User: The target is an XRE-family helix-turn-helix transcriptional regulator from Longibaculum muris: MSFSYNLKRIRKDKNLTQEELAEMLNVSRQAVSKWEQKLGYPEIETLFNIANQLDISLDTLMSEELLESDKKDISNITGKIVIKAYDHQSFATCSKISSGKLYHKKERKDYANYALWGVEGTGFFGGNYTLLGLYLNKGDIDKEVEEILNAMKKGISYYELKYANEVIKQRGKFKIVK
The starting design is a 66-residue minibinder: MRIRLEIENENNITAVTEDGRSWPAQPLEVDPDMPYAEIELPSGEKVWVFLSPEDFRRGEEIVELN

Computed backbone of the complex, before any changes:
């Protein structure tokens, strides 16, 4: 989620440990750790306190959507699409997608060579990236990108990946398990 | 193409070509123990390079692209 990524990035930019941030925010280190690991989410009042204590806009902390969300419409007016993350444990809201090559010093037939990221936000800190899918073949990721872009053009708000390989995470790599 | 990543810290990485052109490589991570550098090539193509603890200690990583 964008909050977890933004919080960690801002903390590191200010040269703060999780414990130092927790002291600043008057919360437990566990709370900060859980928030940065996407294992919890603060209440709205806490989000405002975080923004104030860090001397940043709530928009910077949350992406622009959250500041506009005190009135929630159910339409897909933002042009965003929801896609399940690669680990099947969370969902990413994406304003765009980014695809490309995972670099390996040696070619490998049993590791993913291409990755698909969901991107949300356009602030000067850059977008929030979530890994969506991993692919052995360029053809498969190209098909996936084409279908996602087509779904977004049609105003579809939820998309399930069709061509991604199942993987397990290994030290900087993703091994294909089918 | 050969690109040298100059790694000052996890938030400051520079891609440098053999002819001396340079630009920022975007830091990304899947989780705290899987940091990557995103290199956008002049073609617009994106390449993600895993950064090991050794790469951070050396302050560089050499990327060979075809």
How does it sit?

Expert: All structures and binding effects here are computed, not measured. The binder lays a strand along a target strand, with its K46 and W48 pairing backbone to backbone with target K101, and W48 also with Y103. Binder V47, V49, V63 and L65 gather around Y103, while L28, V30 and M34 cover a surface running from target W117 to F174. Salt bridges join binder D31 to K169 and binder E61 to K105.

User: Binder L28, on a strand, rests against target W117 and Y129. Suppose the first round introduces L28->F. What happens to binding?

Expert: It is predicted to weaken. F28 keeps W117 but loses Y129, and binder K46 loses its hydrogen bond to target S98, though binder V30 reaches W117. The ring may fit less well than leucine between these aromatics.

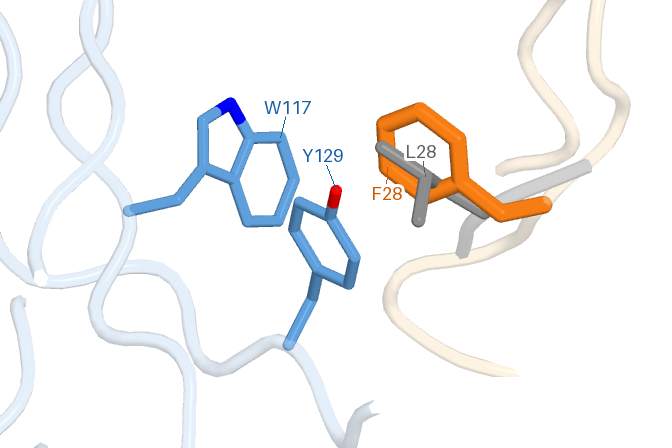
L28->F beside target W117 and Y129, with the old side chain gray, the new one orange and target residues blue. Here and below, any dashes link polar atoms that lie close in one sampled model; the description keeps to bonds found in a majority of the models.

User: Binder Y36 hydrogen-bonds to the backbone of target G172. Does Y36->F improve binding, or is it a liability?

Expert: It improves predicted binding and becomes the parent. Without the hydroxyl the bond is gone, and F36 only grazes target L102, G172 and F174. The bond seems dispensable, but the contacts don't explain the gain.

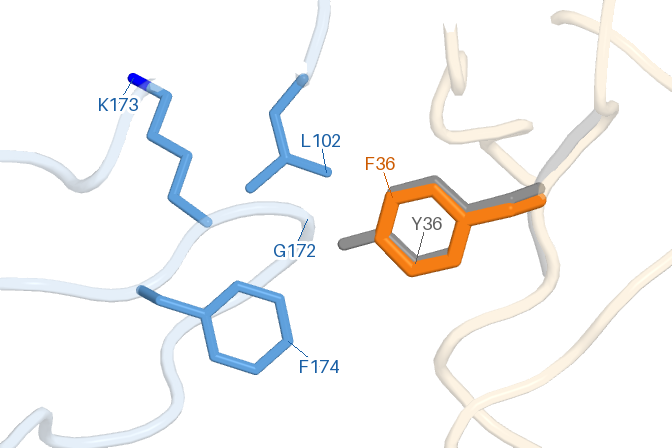
Y36->F with target L102, G172, K173 and F174.

User: Binder E45 just brushes target K101. Does E45->R raise affinity?

Expert: No, predicted affinity drops, so E45 stays. R45 makes no lasting contact. Turning a negative charge positive near a lysine probably replaces attraction with repulsion.

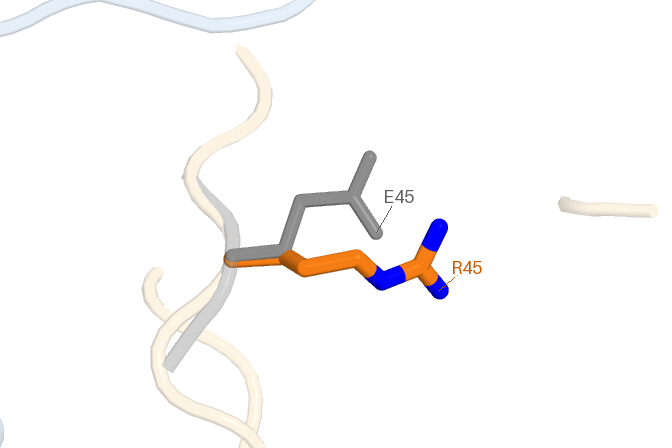
E45->R, with the old binder laid onto the new pose and no target residue close enough to draw.

User: Binder F50, on the pairing strand, lies against target R171 and G172. Imagine the parent with only F50->L. How does it compare?

Expert: Computed affinity is far lower. L50 retains only G172, and binder V47 loses target Y103, although V30 gains W117. A flat ring probably covers this loop better than a branched chain does.

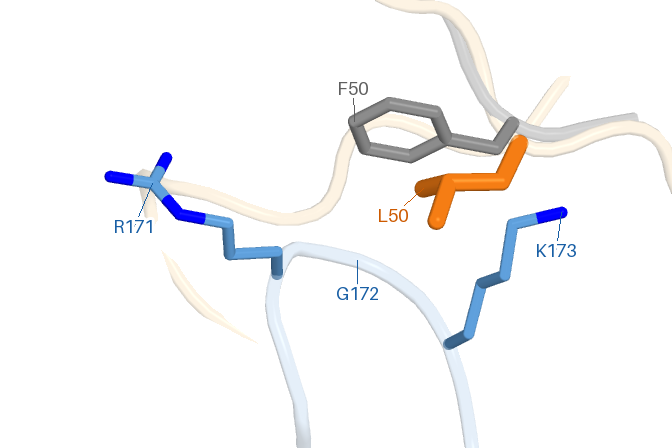
F50->L with target R171, G172 and K173.

User: Besides its backbone pairing, binder W48 nestles against target S99, G100, A115 and W117. Can W48->K be regarded as beneficial?

Expert: No, it is predicted to be severely detrimental. The variant has no reliable placement on the target, so its contacts can't be read. Lysine would likely bring an unpartnered charge into a largely nonpolar hollow.

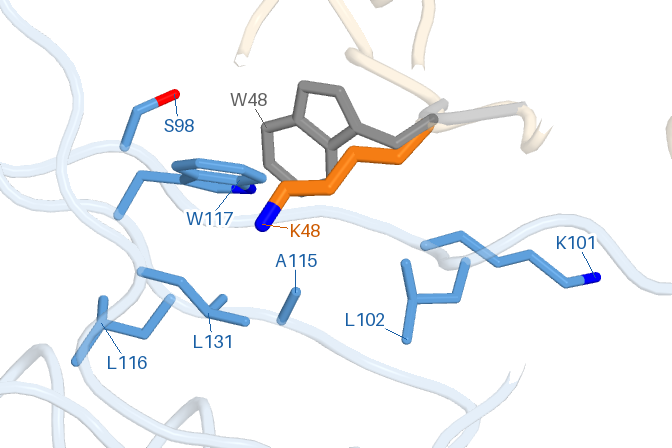
W48->K laid onto the parent's pose, with target S98, K101, L102, A115, L116, W117 and L131.

User: Binder P53, in a helix, skims target R171. Suppose this round brings in P53->R. What follows?

Expert: Little change is predicted, and the parent stands. R53 forms no steady contact, suggesting that this position lies outside the working interface.

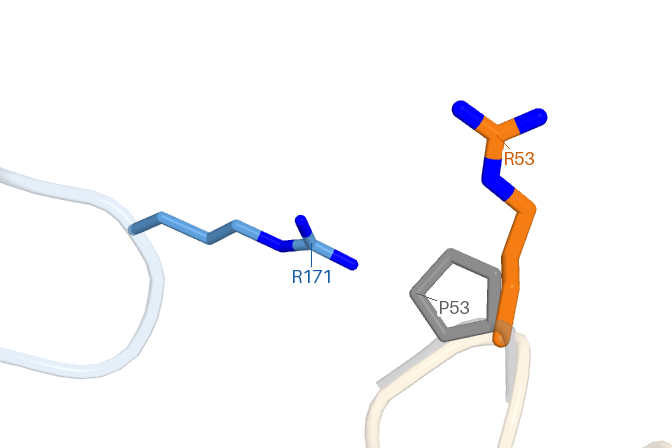
P53->R near target R171.

User: Binder M34 lies across target K169, G172 and F174. Does M34->L help or hurt?

Expert: It hurts predicted binding. L34 holds K169 and F174 but loses G172, while V30 gains W117. Leucine may lack the reach to span this patch.

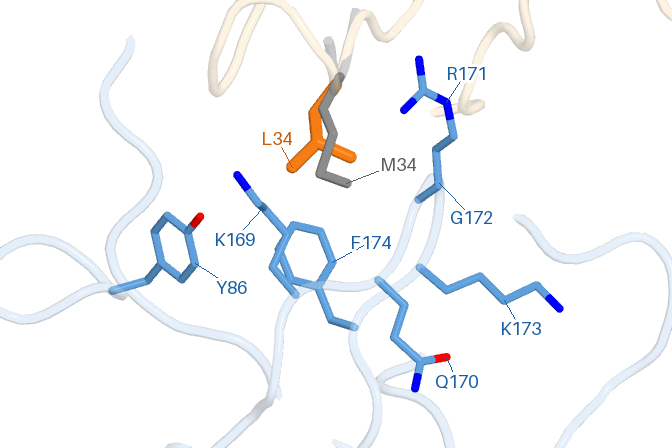
M34->L with target Y86 and K169 through F174.

User: Binder E38, on a strand, makes only glancing contact with target S98 and Y129. Is affinity better with E38->I?

Expert: No, predicted affinity falls sharply. I38 settles against Y129, and binder Q26 and V30 gain target F125 and W117, respectively. However, K46 loses its bond to S98, and W48 loses A115. Isoleucine cannot hydrogen-bond with the nearby hydroxyls and may unsettle the pairing strand.

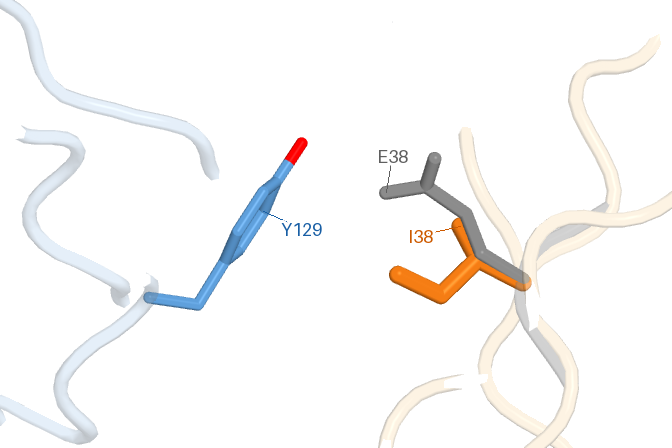
E38->I beside target Y129, with the old binder laid onto the new pose.

User: Back to binder L28, against target W117 and Y129. How does a version differing from the parent only by L28->A compare?

Expert: Its modelled affinity is lower. A28 still touches both rings, and E38 now rests on and hydrogen-bonds to Y129, but W48 loses A115. Since larger and smaller residues both fare worse, leucine's size seems to suit the site.

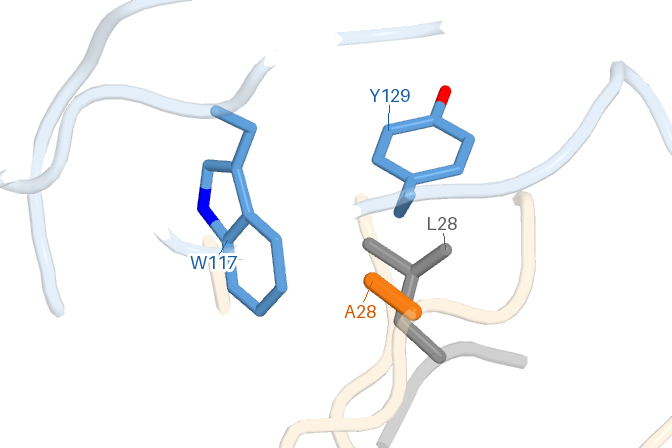
L28->A with target W117 and Y129.

User: Binder F50 still contacts target R171 and G172. Can F50->M be considered beneficial?

Expert: No, the predicted loss is large. As with leucine, G172 remains, R171 is lost, V47 leaves Y103 and V30 gains W117. A flexible hydrophobic chain apparently cannot replace the ring either.

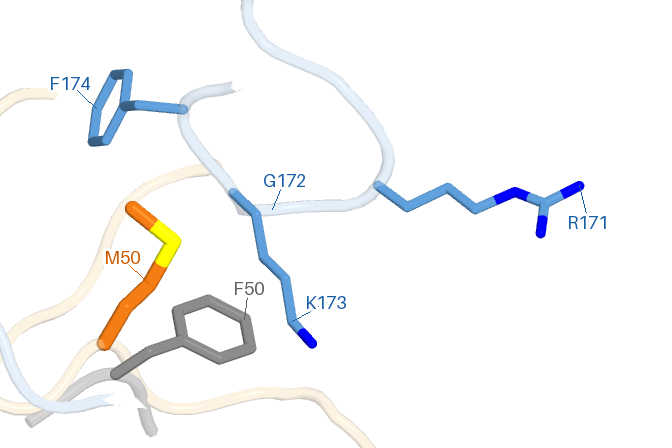
F50->M with target R171, G172, K173 and F174.

User: Suppose that same ring, against target R171 and G172, undergoes F50->Q. What happens?

Expert: Binding is expected to weaken, though less than with leucine or methionine. Q50 hydrogen-bonds to the G172 backbone, perhaps partly making up for the ring, but V47 again loses Y103. F50 stays.

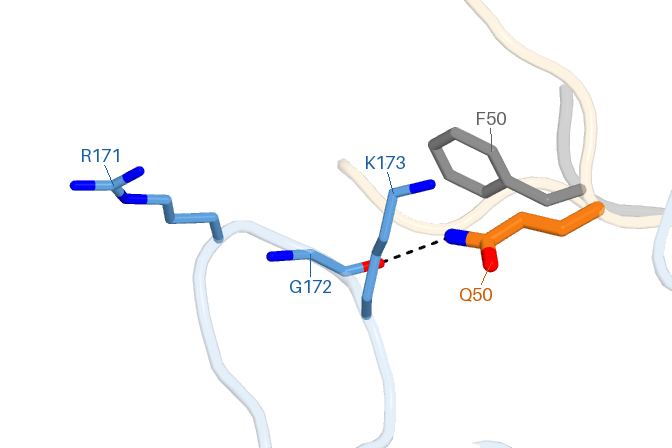
F50->Q with target R171, G172 and K173.

User: Binder W48 occupies the hollow formed by target S99, G100, A115 and W117. Is W48->F an improvement or a liability?

Expert: It is a predicted improvement and joins Y36->F in the parent. F48 preserves those contacts and the backbone pairing. V30 gains W117, and E38 hydrogen-bonds to S98 and Y129. The smaller ring may fill the hollow while letting its neighbors seat better.

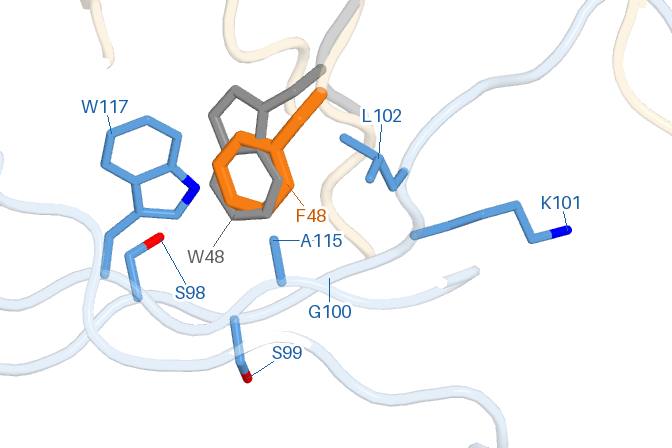
W48->F with target S98 through L102, A115 and W117.

User: In this parent, binder M34 touches target K169, G172, K173 and F174. Does M34->W increase affinity?

Expert: No, computed affinity holds steady, and M34 stays. W34 adds target Q170, and binder F36 meets F174. The site seems to accept bulk without rewarding it, provided the side chain still reaches G172.

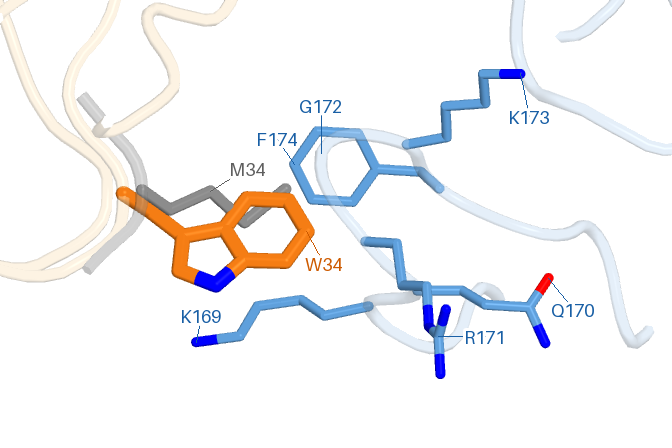
M34->W with target K169 through F174.

User: Binder E64 hydrogen-bonds through its backbone to target Y103. Imagine the parent with only E64->Q. How does it compare?

Expert: Predicted affinity is comparable, so the edit isn't carried forward. Q64 makes the same bond, which presumably doesn't depend on side-chain charge.

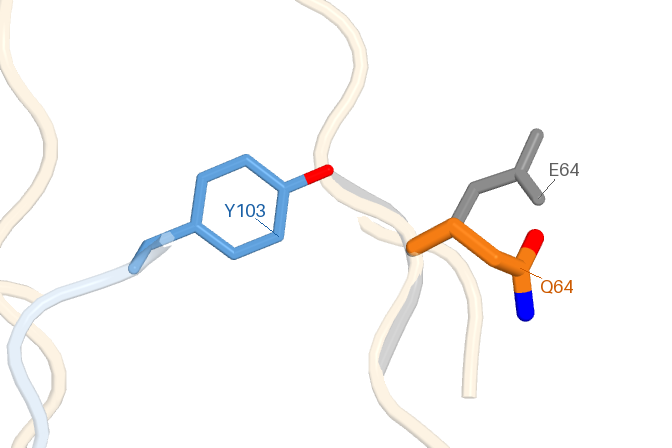
E64->Q beside target Y103, with the old binder laid onto the new pose.

User: Binder F36 now leans on target L102. Can F36->Y be regarded as beneficial?

Expert: No, it is predicted to be inconsequential, and F36 stays. Y36 keeps L102 and restores the bond to the G172 backbone, while V30 gains F174. Phenylalanine's earlier advantage doesn't show alongside F48, so it may depend on context.

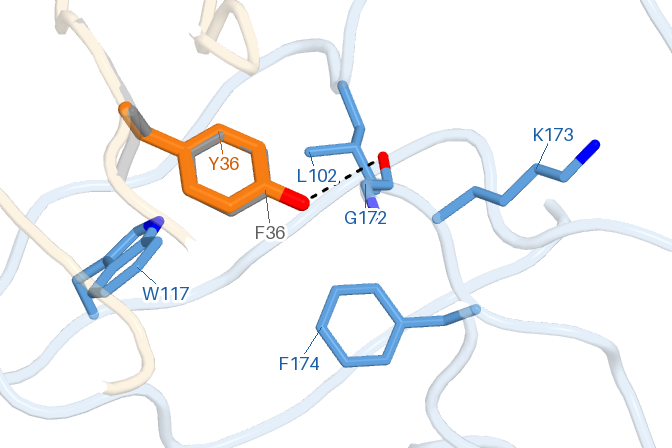
F36->Y with target L102, W117, G172, K173 and F174.

User: Which design is best overall?

Expert: The one carrying Y36->F and W48->F, which has a confidently modelled interface and is predicted to bind far better than the start: MRIRLEIENENNITAVTEDGRSWPAQPLEVDPDMPFAEIELPSGEKVFVFLSPEDFRRGEEIVELN

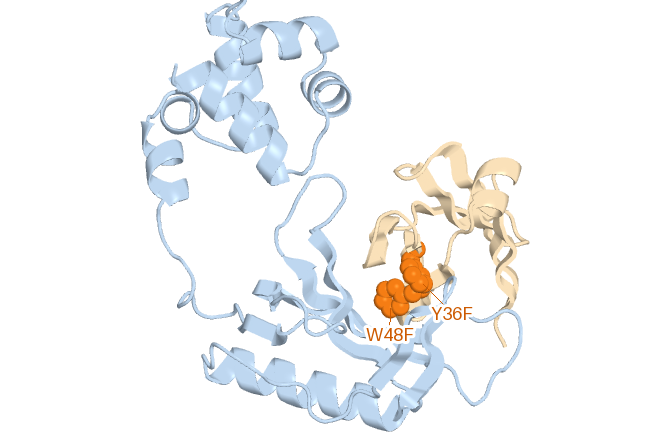
The final complex, with the target pale blue, the binder pale orange and side chains that differ from the start as orange spheres.

User: What does this target want from a binder?

Expert: The predictions favor a strand paired with target K101 and Y103, carrying an aromatic at binder position 48, preferably phenylalanine, for the hollow by A115 and W117. They also favor phenylalanine at 50 against G172, leucine at 28 against W117 and Y129, and glutamate at 38 to bond with S98 and Y129. Position 34 suits a far-reaching residue, methionine or tryptophan, and 36 takes phenylalanine or, alongside F48, tyrosine. The hydrophobic cluster around Y103 and the salt bridges to K169 and K105 persist, though no round edits them.

The predictions argue most strongly against lysine at 48, aliphatic replacements at 50 and isoleucine at 38. They also disfavor glutamine at 50, resizing 28, leucine at 34 and a positive charge at 45. Positions 53 and 64 appear tolerant, on one edit each.